The target is a PDZ domain-containing protein from Symbiodinium, and the sequence here may be just one domain of it. The site combines strands, their neighbouring loops and several helices, and the binder is a 65-residue minibinder.

Target sequence: MFCDCCAENEAALEMGIDEKRVSPMDVIESHPGNYVYDVKLKCPLDNLMEALDTADTELTIIGDVRGSVVSDWNENNPPSRQIGMYDRIVKVDGVQCPGTKEVVKLLTDKIASGVPITFQRPQERTVTVERTARLGMNLNYRKGGHSKPWIASIEESATERCLIDQWNKDHPHQKVAVHDRVISVNGQTLSASETVEKLRTASGTLTIKLVHFEL

Starting binder: MEKKSEYRVSLDRPGGIVYQYVDGKVKEVEKKSSLSEEQKEQFRRLVEAQREIYRILAEYYRRKQ

A model of the two together, with the target as the first chain:
């Protein structure tokens, strides 16, 4: 059985993405607030798992929309129920799923015979800060995969400026939170490692685009 | 089951600090850590939970072979 041996393929075409492949983020931006929708899927488990990003064990999302499960559904359904990149699984077979373990267990039991799945669309958030202090956040990420880094924690301090915490206080309707995924930095969509390196080293104005989940 | 390299970066200081999960432990890759022991434990638990999910999938596919 094949293993995943192409750890760095993220860098190959990140800046040259085909115009026909409309970014799922563009679809996300057209939807109001906390949007949920229902989908009925029947497929081999591995076909659905190829579409999922399970790296965050508390939040299962769509990580790849190119496979047949997502593309076949979307070609046969209206935009209001089309599966988008980064959409979060909230329920499987009517069961609220608090984390990825529950999602995977229910899918292994039910996807081959067909199961309803409830998705939640994330919201796009854009943080713009001047890099004059520490950012004050911790990110989880992988090397060798396509998962975007996600926020593990946001730091507060009574004595030092924390730029992300300050952003949240200054912009309560545009805040970022644990589990949010960093999808670009200064307009660049990069590998997870390159995204992290950019956040570590960039100076001046730092613009961070994320997808945010109302939990 | 495929292994992935799991990392966490602390952006609490210029340049940040990178951590890797190796052999059940959280290891600093570059500099002394600013993560608390609780944060390192949380990172370890994340990676162990990820590996449990992979074991569930591996067992499912083994039974289907």

Every structure and binding effect described here is a model's prediction, not an experimental finding. Each mutant is compared with the reference, the best design so far, and changed positions always belong to the binder. The first reference is the starting binder, which the model cannot place on the target with confidence.

Does a mutant with K to Q at position 4 and Y to H at position 7 gain or lose affinity?

Result: Neither; predicted affinity is about the same. Q4 hydrogen-bonds to the target's R142, while H7 pairs backbones with the target's Y141 and rests against that residue and K143. With no reliable starting pose, we cannot say whether these contacts are new. Neither change is kept.

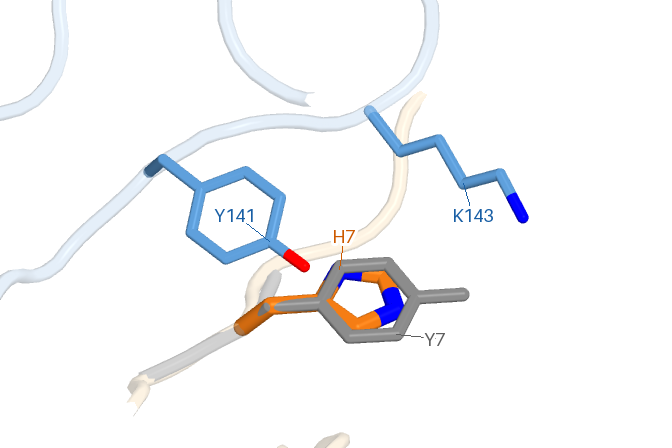
Y to H at position 7 beside the target's Y141 and K143, with the old side chain gray, the new one orange and target residues blue. Only one of the repeated predictions is pictured each time, with dashes for its possible hydrogen bonds; some don't hold up in repeat predictions, and the text doesn't count them.

Could you tell me whether Y to I at position 60 improves affinity?

Result: No, predicted affinity drops. A large aromatic side chain in the binder's helix gives way to a smaller, branched one. Neither design has a dependable pose, so contacts cannot explain the loss. Y60 stays.

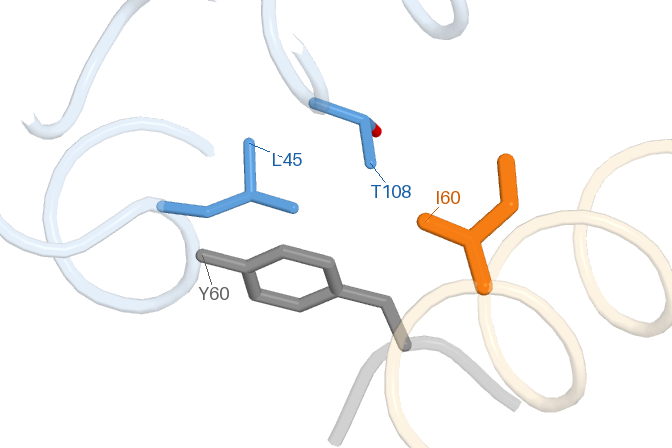
Y to I at position 60, with the target's L45 and T108.

Would S to D at position 10, with L to W at position 46, give us a better binder?

Result: Yes, a far better one by prediction. The binder now takes a definite position. W46, in its helix, hydrogen-bonds to the backbone of the target's A55 and lies against target residues T57, N140, R142 and W150. D10, in the first strand, only grazes the target's N138. It is tempting to credit the tryptophan, but the changes arrive together. This mutant becomes the reference.

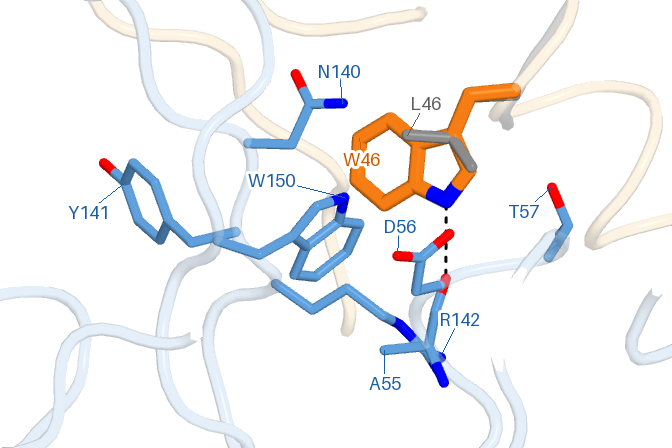
L to W at position 46 among target residues including A55, T57, N140, R142 and W150.

What would you expect S to E at position 5, with Y to F at position 61, to do to binding strength?

Result: Probably nothing, the model says. E5 keeps serine's backbone hydrogen bond to the target's K143 and adds a salt bridge to it. F61, lacking tyrosine's hydroxyl, loses a hydrogen bond to the target's D46 but touches both that residue and L45. The effects may cancel, or both may be small. The reference stands.

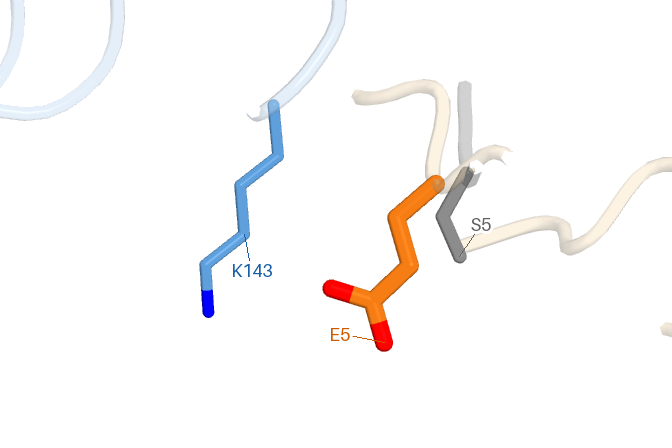
S to E at position 5, with the target's K143.

What is the binding outcome of R to H at position 8?

Result: No meaningful shift is predicted. In the first strand, R8 hydrogen-bonds to the target's N138 and S153 and touches its A152. The shorter histidine bonds to the target's N138 and N140 instead, and the binder's D10 settles against N138. One set of polar contacts seems to replace another. R8 stays.

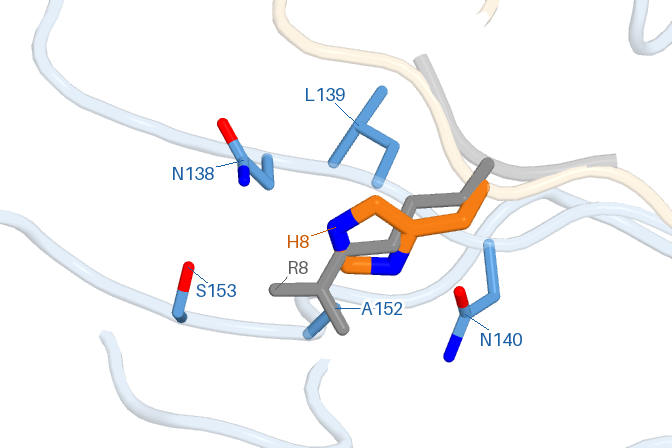
R to H at position 8 near the target's N138, N140, A152 and S153.

With D to P at position 12 and A to G at position 49, does the binder become less sticky?

Result: No, it is predicted to be about equally sticky. The loop residue D12 forms a salt bridge with the target's R134 and hydrogen-bonds to the target backbone at L135 and G136; proline holds no lasting contact. G49, in the helix, nearly loses alanine's contact with the target's T57. However, the binder adopts a different pose, so this does not show that the old contacts are dispensable. Neither change is kept.

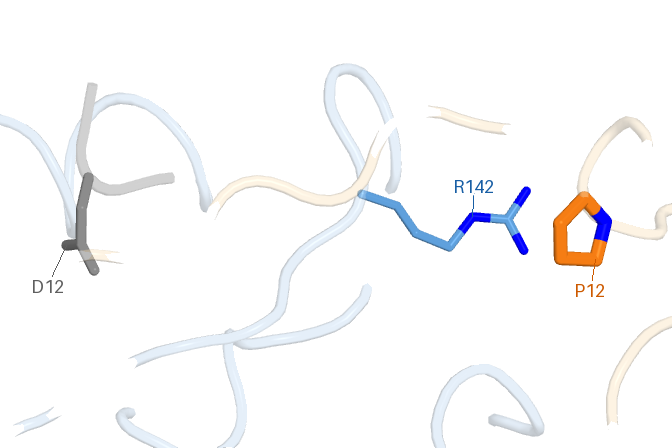
D to P at position 12 with the target's R142, the old binder overlaid on the new pose.

Does L to N at position 11 gain or lose affinity?

Result: Neither, according to the prediction. L11 sits among the target's hydrophobic L135, M137, L139 and L199 and pairs backbones with M137. The polar asparagine merely brushes the target's R134, N138 and E155. The binder's first strand also loses its backbone bonds to the target's Y141 and K143, while picking up other contacts nearby. These contacts do not explain why so much loss costs so little. L11 stays.

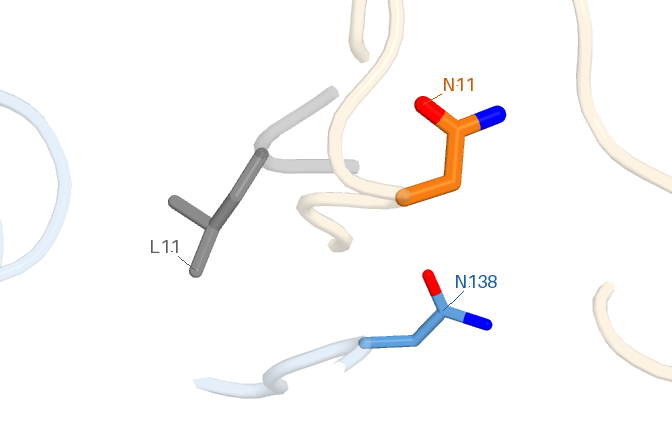
L to N at position 11 with the target's N138, the old binder overlaid on the new pose.

Can you tell me whether W to L at position 46 improves affinity?

Result: Yes, predicted affinity improves. Leucine still touches the target's T57 and W150 but gives up tryptophan's contacts with target residues A55, N140 and R142. Meanwhile, the backbone of the binder's D10 gains a hydrogen bond to the target's R200. Perhaps the smaller side chain lets the binder seat more comfortably.

This mutant becomes the reference. It differs from the start only by S to D at position 10, so that change alone is enough for the large predicted gain.

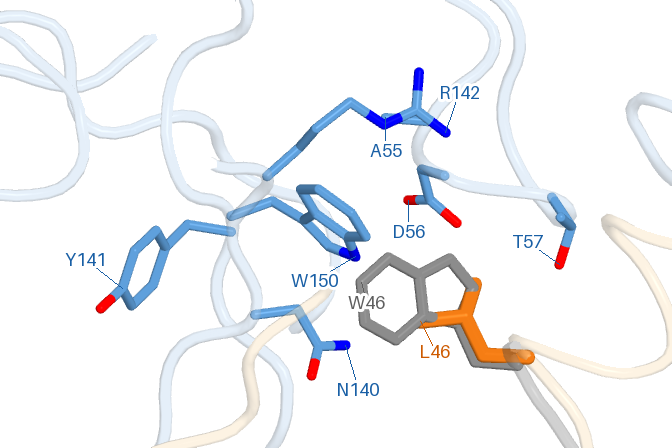
W to L at position 46 among target residues including A55, T57, N140, R142 and W150.

Would L to M at position 11, with L to R at position 35, make a better binder?

Result: No, the predicted binder is far worse. M11 keeps leucine's hydrophobic contacts and also reaches the target's R200. The loop residue L35 only skims the target's N138, and R35 has no stable partner. Elsewhere, the binder's R8 and D10 lose their hydrogen bonds to the target's N138 and R200, respectively. The first strand may be less well seated, but we cannot blame either change alone. Both are dropped.

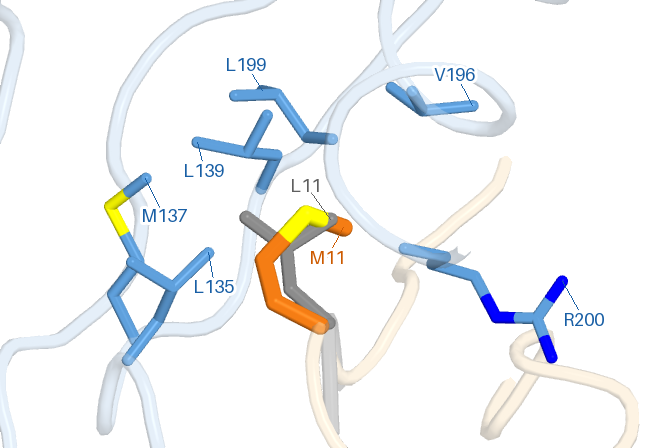
L to M at position 11 among the target's L135, M137, L139, V196, L199 and R200.

What should R to H at position 8, with Y to F at position 61, do to binding strength?

Result: Probably weaken it, by the model's estimate. H8 again bonds to the target's N140 in place of S153 and loses touch with its A152, while F61 gives up the hydrogen bond to the target's D46. Each change appeared in a neutral mutant of the previous reference, so the combination or the different background may matter. The reference stands.

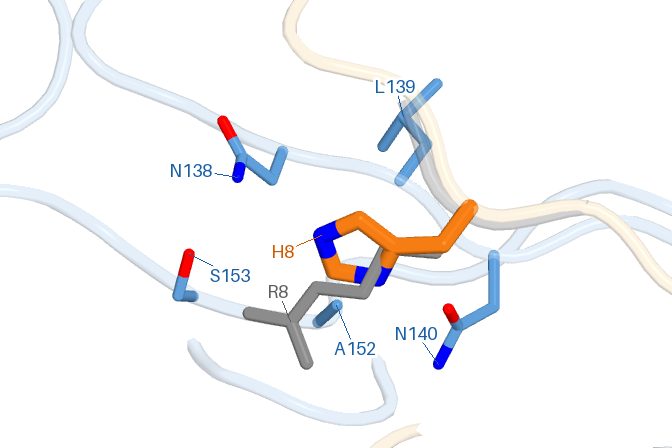
R to H at position 8, with the target's N138, L139, N140, A152 and S153.

What is the binding outcome of I to L at position 17, with L to W at position 46?

Result: A predicted reduction. Position 17, in the second strand, has no persistent target contact with either residue. W46 regains contacts with the target's A55 and N140, while the bond from the binder's D10 to the target's R200 disappears. That fits the earlier preference for leucine, though position 17 could contribute. Neither change is kept.

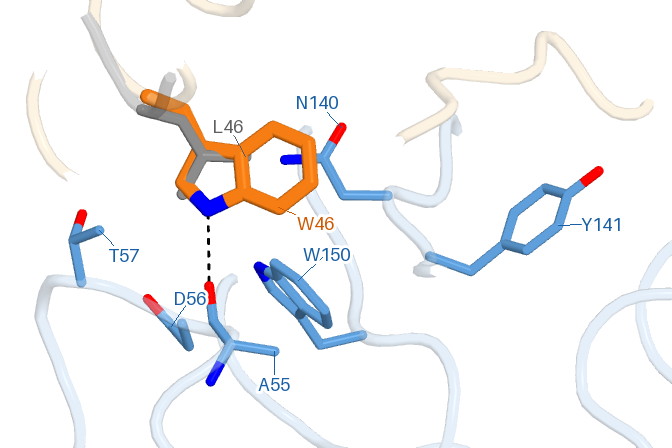
L to W at position 46 near target residues including A55, T57, N140 and W150.

With E to L at position 6, does the binder become less sticky?

Result: No, the model finds it about equally sticky. E6, in the first strand, forms a salt bridge with the target's R142. Leucine cannot, and only grazes the target's Y141, R142 and W150. The charge pair seems to add little, as is common where water competes for charged groups. E6 stays.

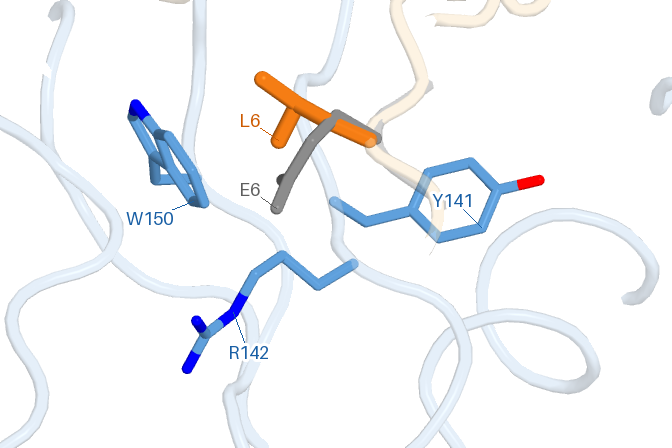
E to L at position 6 with the target's Y141, R142 and W150, the old binder overlaid on the new pose.

Does Y to F at position 61, on its own, gain or lose affinity?

Result: Neither; computed affinity is essentially unchanged. Near the end of the helix, F61 again trades the hydrogen bond to the target's D46 for contact with its L45. The hydroxyl appears optional, and its removal alone does not account for the loss seen alongside H8. Y61 stays.

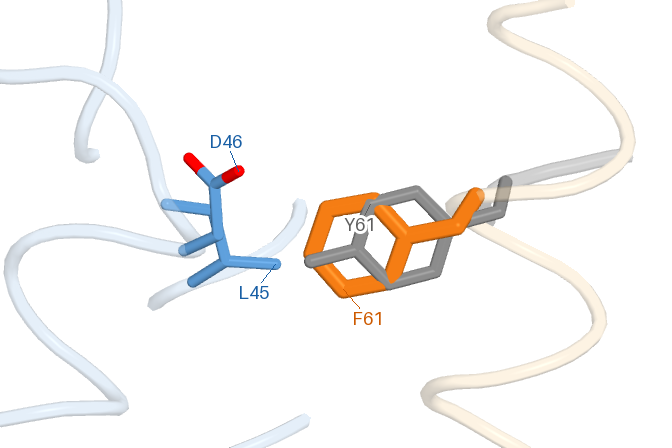
Y to F at position 61, with the target's L45 and D46.

Would you say that P to V at position 14 improves affinity?

Result: No, affinity is predicted to drop. Both residues make only glancing contact with the target's R200, and valine also brushes its N138. Yet the binder's R8 loses its hold on the target's N138 and A152. Proline restricts the backbone, so it may shape this loop in a way that positions the neighbouring strand. P14 stays.

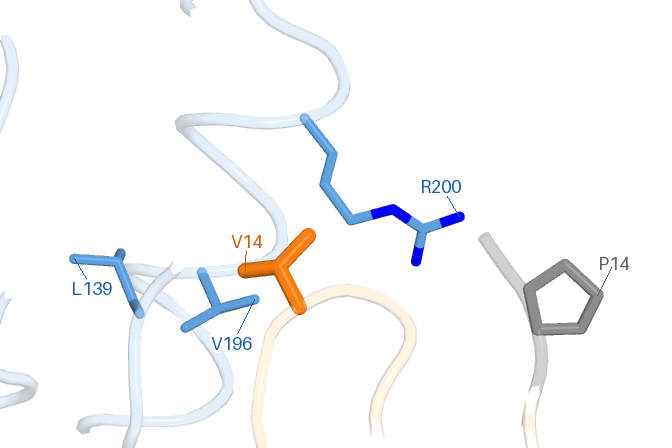
P to V at position 14 with the target's L139, V196 and R200, the old binder overlaid on the new pose.

Would S to E at position 5, by itself, give us a better binder?

Result: No, an equivalent one by prediction. E5 keeps the backbone bond to the target's K143 and leans against that residue, this time without a salt bridge. The binder's Q39 gains a hydrogen bond to the target's N138, to no evident benefit. Position 5 seems to work through its backbone. S5 stays.

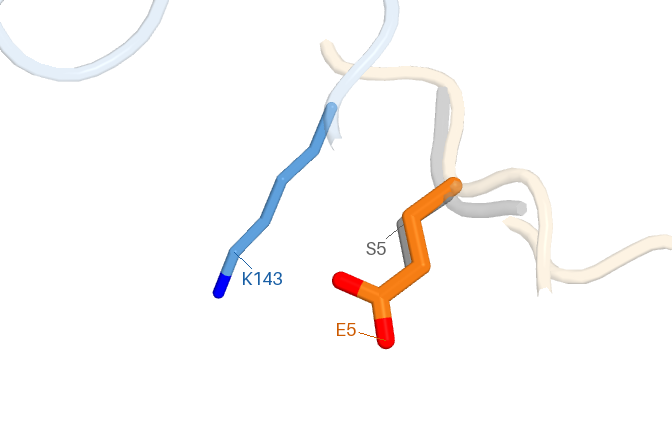
S to E at position 5 beside the target's K143.

What do you expect Y to I at position 7 to do to binding strength?

Result: Probably nothing, going by the prediction. Isoleucine, which suits strands, preserves the backbone pairing with the target's Y141 and the contacts with that residue and K143. Elsewhere, some contacts form and others go, including the salt bridge from the binder's E52 to the target's K101. An aromatic ring seems unnecessary here, but the reference stands.

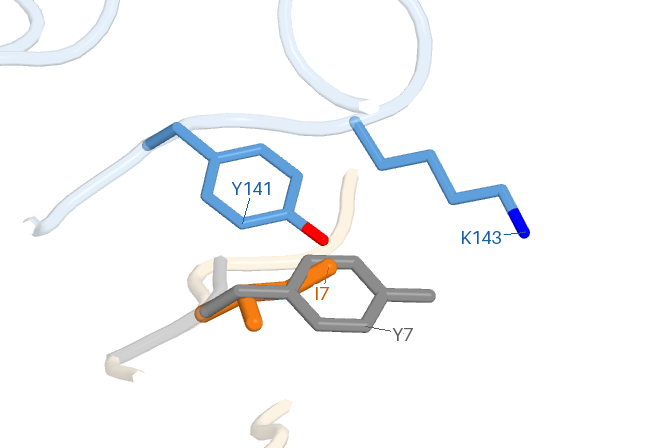
Y to I at position 7, with the target's Y141 and K143.

What is the binding outcome of Q to W at position 50?

Result: The model predicts a reduction. From the helix, both residues hydrogen-bond to the backbone of the target's A55 and touch its T57, so the contacts leave the loss unexplained. The bulky ring may fit less easily than flexible glutamine. Q50 stays.

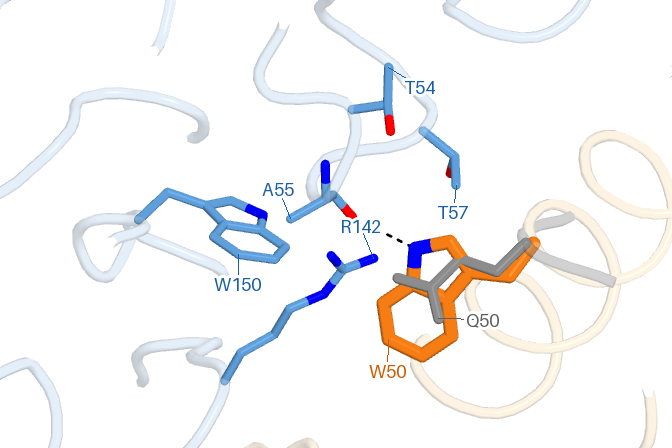
Q to W at position 50 near the target's T54, A55, T57, R142 and W150.

With D to Q at position 12, does the binder become less sticky?

Result: Yes, far less sticky in the prediction. In this reference, D12 forms salt bridges with the target's R131 and R134 and hydrogen-bonds to the target backbone at L135 and G136. The longer, neutral glutamine loses these bonds, touching the target's R134 and bonding to its E155 instead. The pose shifts, and the binder's D10 loses its bond to the target's R200.

A short, negative side chain seems to anchor this pose. The earlier proline mutant lost it without penalty, but had a second change, a different pose and a weaker reference. D12 stays.

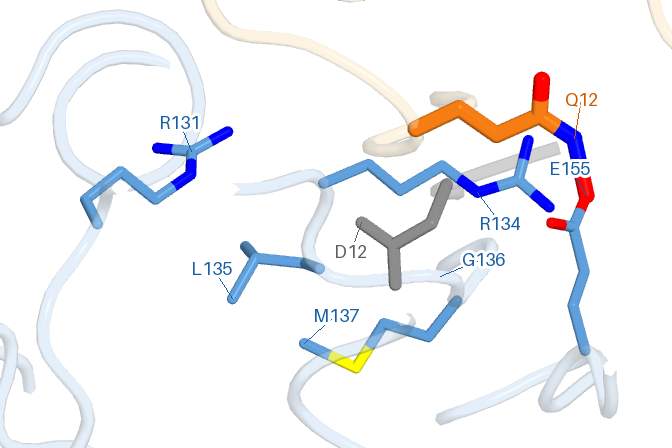
D to Q at position 12 among the target's R131, R134, L135, G136, M137 and E155.

The best design overall is the starting binder with S to D at position 10, predicted to bind far better than the start and with a confidently modelled interface.

Final binder: MEKKSEYRVDLDRPGGIVYQYVDGKVKEVEKKSSLSEEQKEQFRRLVEAQREIYRILAEYYRRKQ

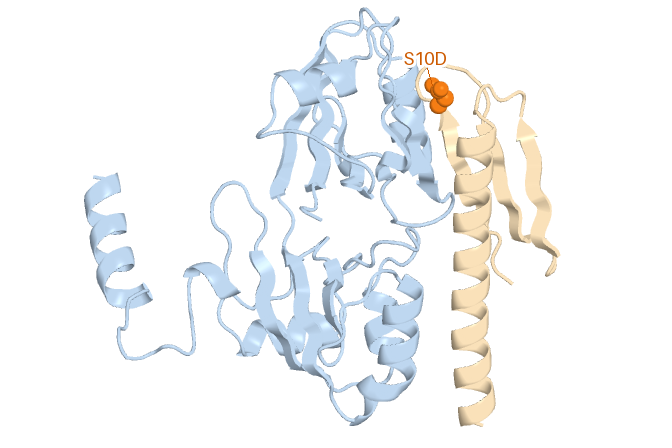
The whole final complex, with the target pale blue, the binder pale orange and the side chain that differs from the start as orange spheres.

So what does this target want? The predictions favor a binder strand that pairs backbones with the target's L139, Y141 and K143, through binder positions 9, 7 and 5. Side chains at positions 5 to 7 have some freedom. Position 10 favors aspartate over serine, although its modelled bond to the target's R200 uses the backbone and does not explain the preference.

In the following loop, the favored binder has L11 among the target's L135, M137, L139 and L199, although asparagine was tolerated in an earlier reference. It also has a short, acidic D12 facing the target's R131 and R134, and a proline at position 14.

Along the helix, the predictions favor a moderately sized leucine at position 46 and glutamine at 50, both beside the target's T57. The binder's I53, I56 and L57, never varied, lie against the target's helices, while Y60 touches the target's L45 and T108. Position 61 accepts tyrosine or phenylalanine.

The predictions argue against tryptophan at binder positions 46 and 50, glutamine at 12, valine at 14, and the pairs M11 with R35 and H8 with F61. Isoleucine at 60 also fared worse, though only in the starting binder. Above all, they favor keeping the strand and loop well seated over adding bulk to the helix.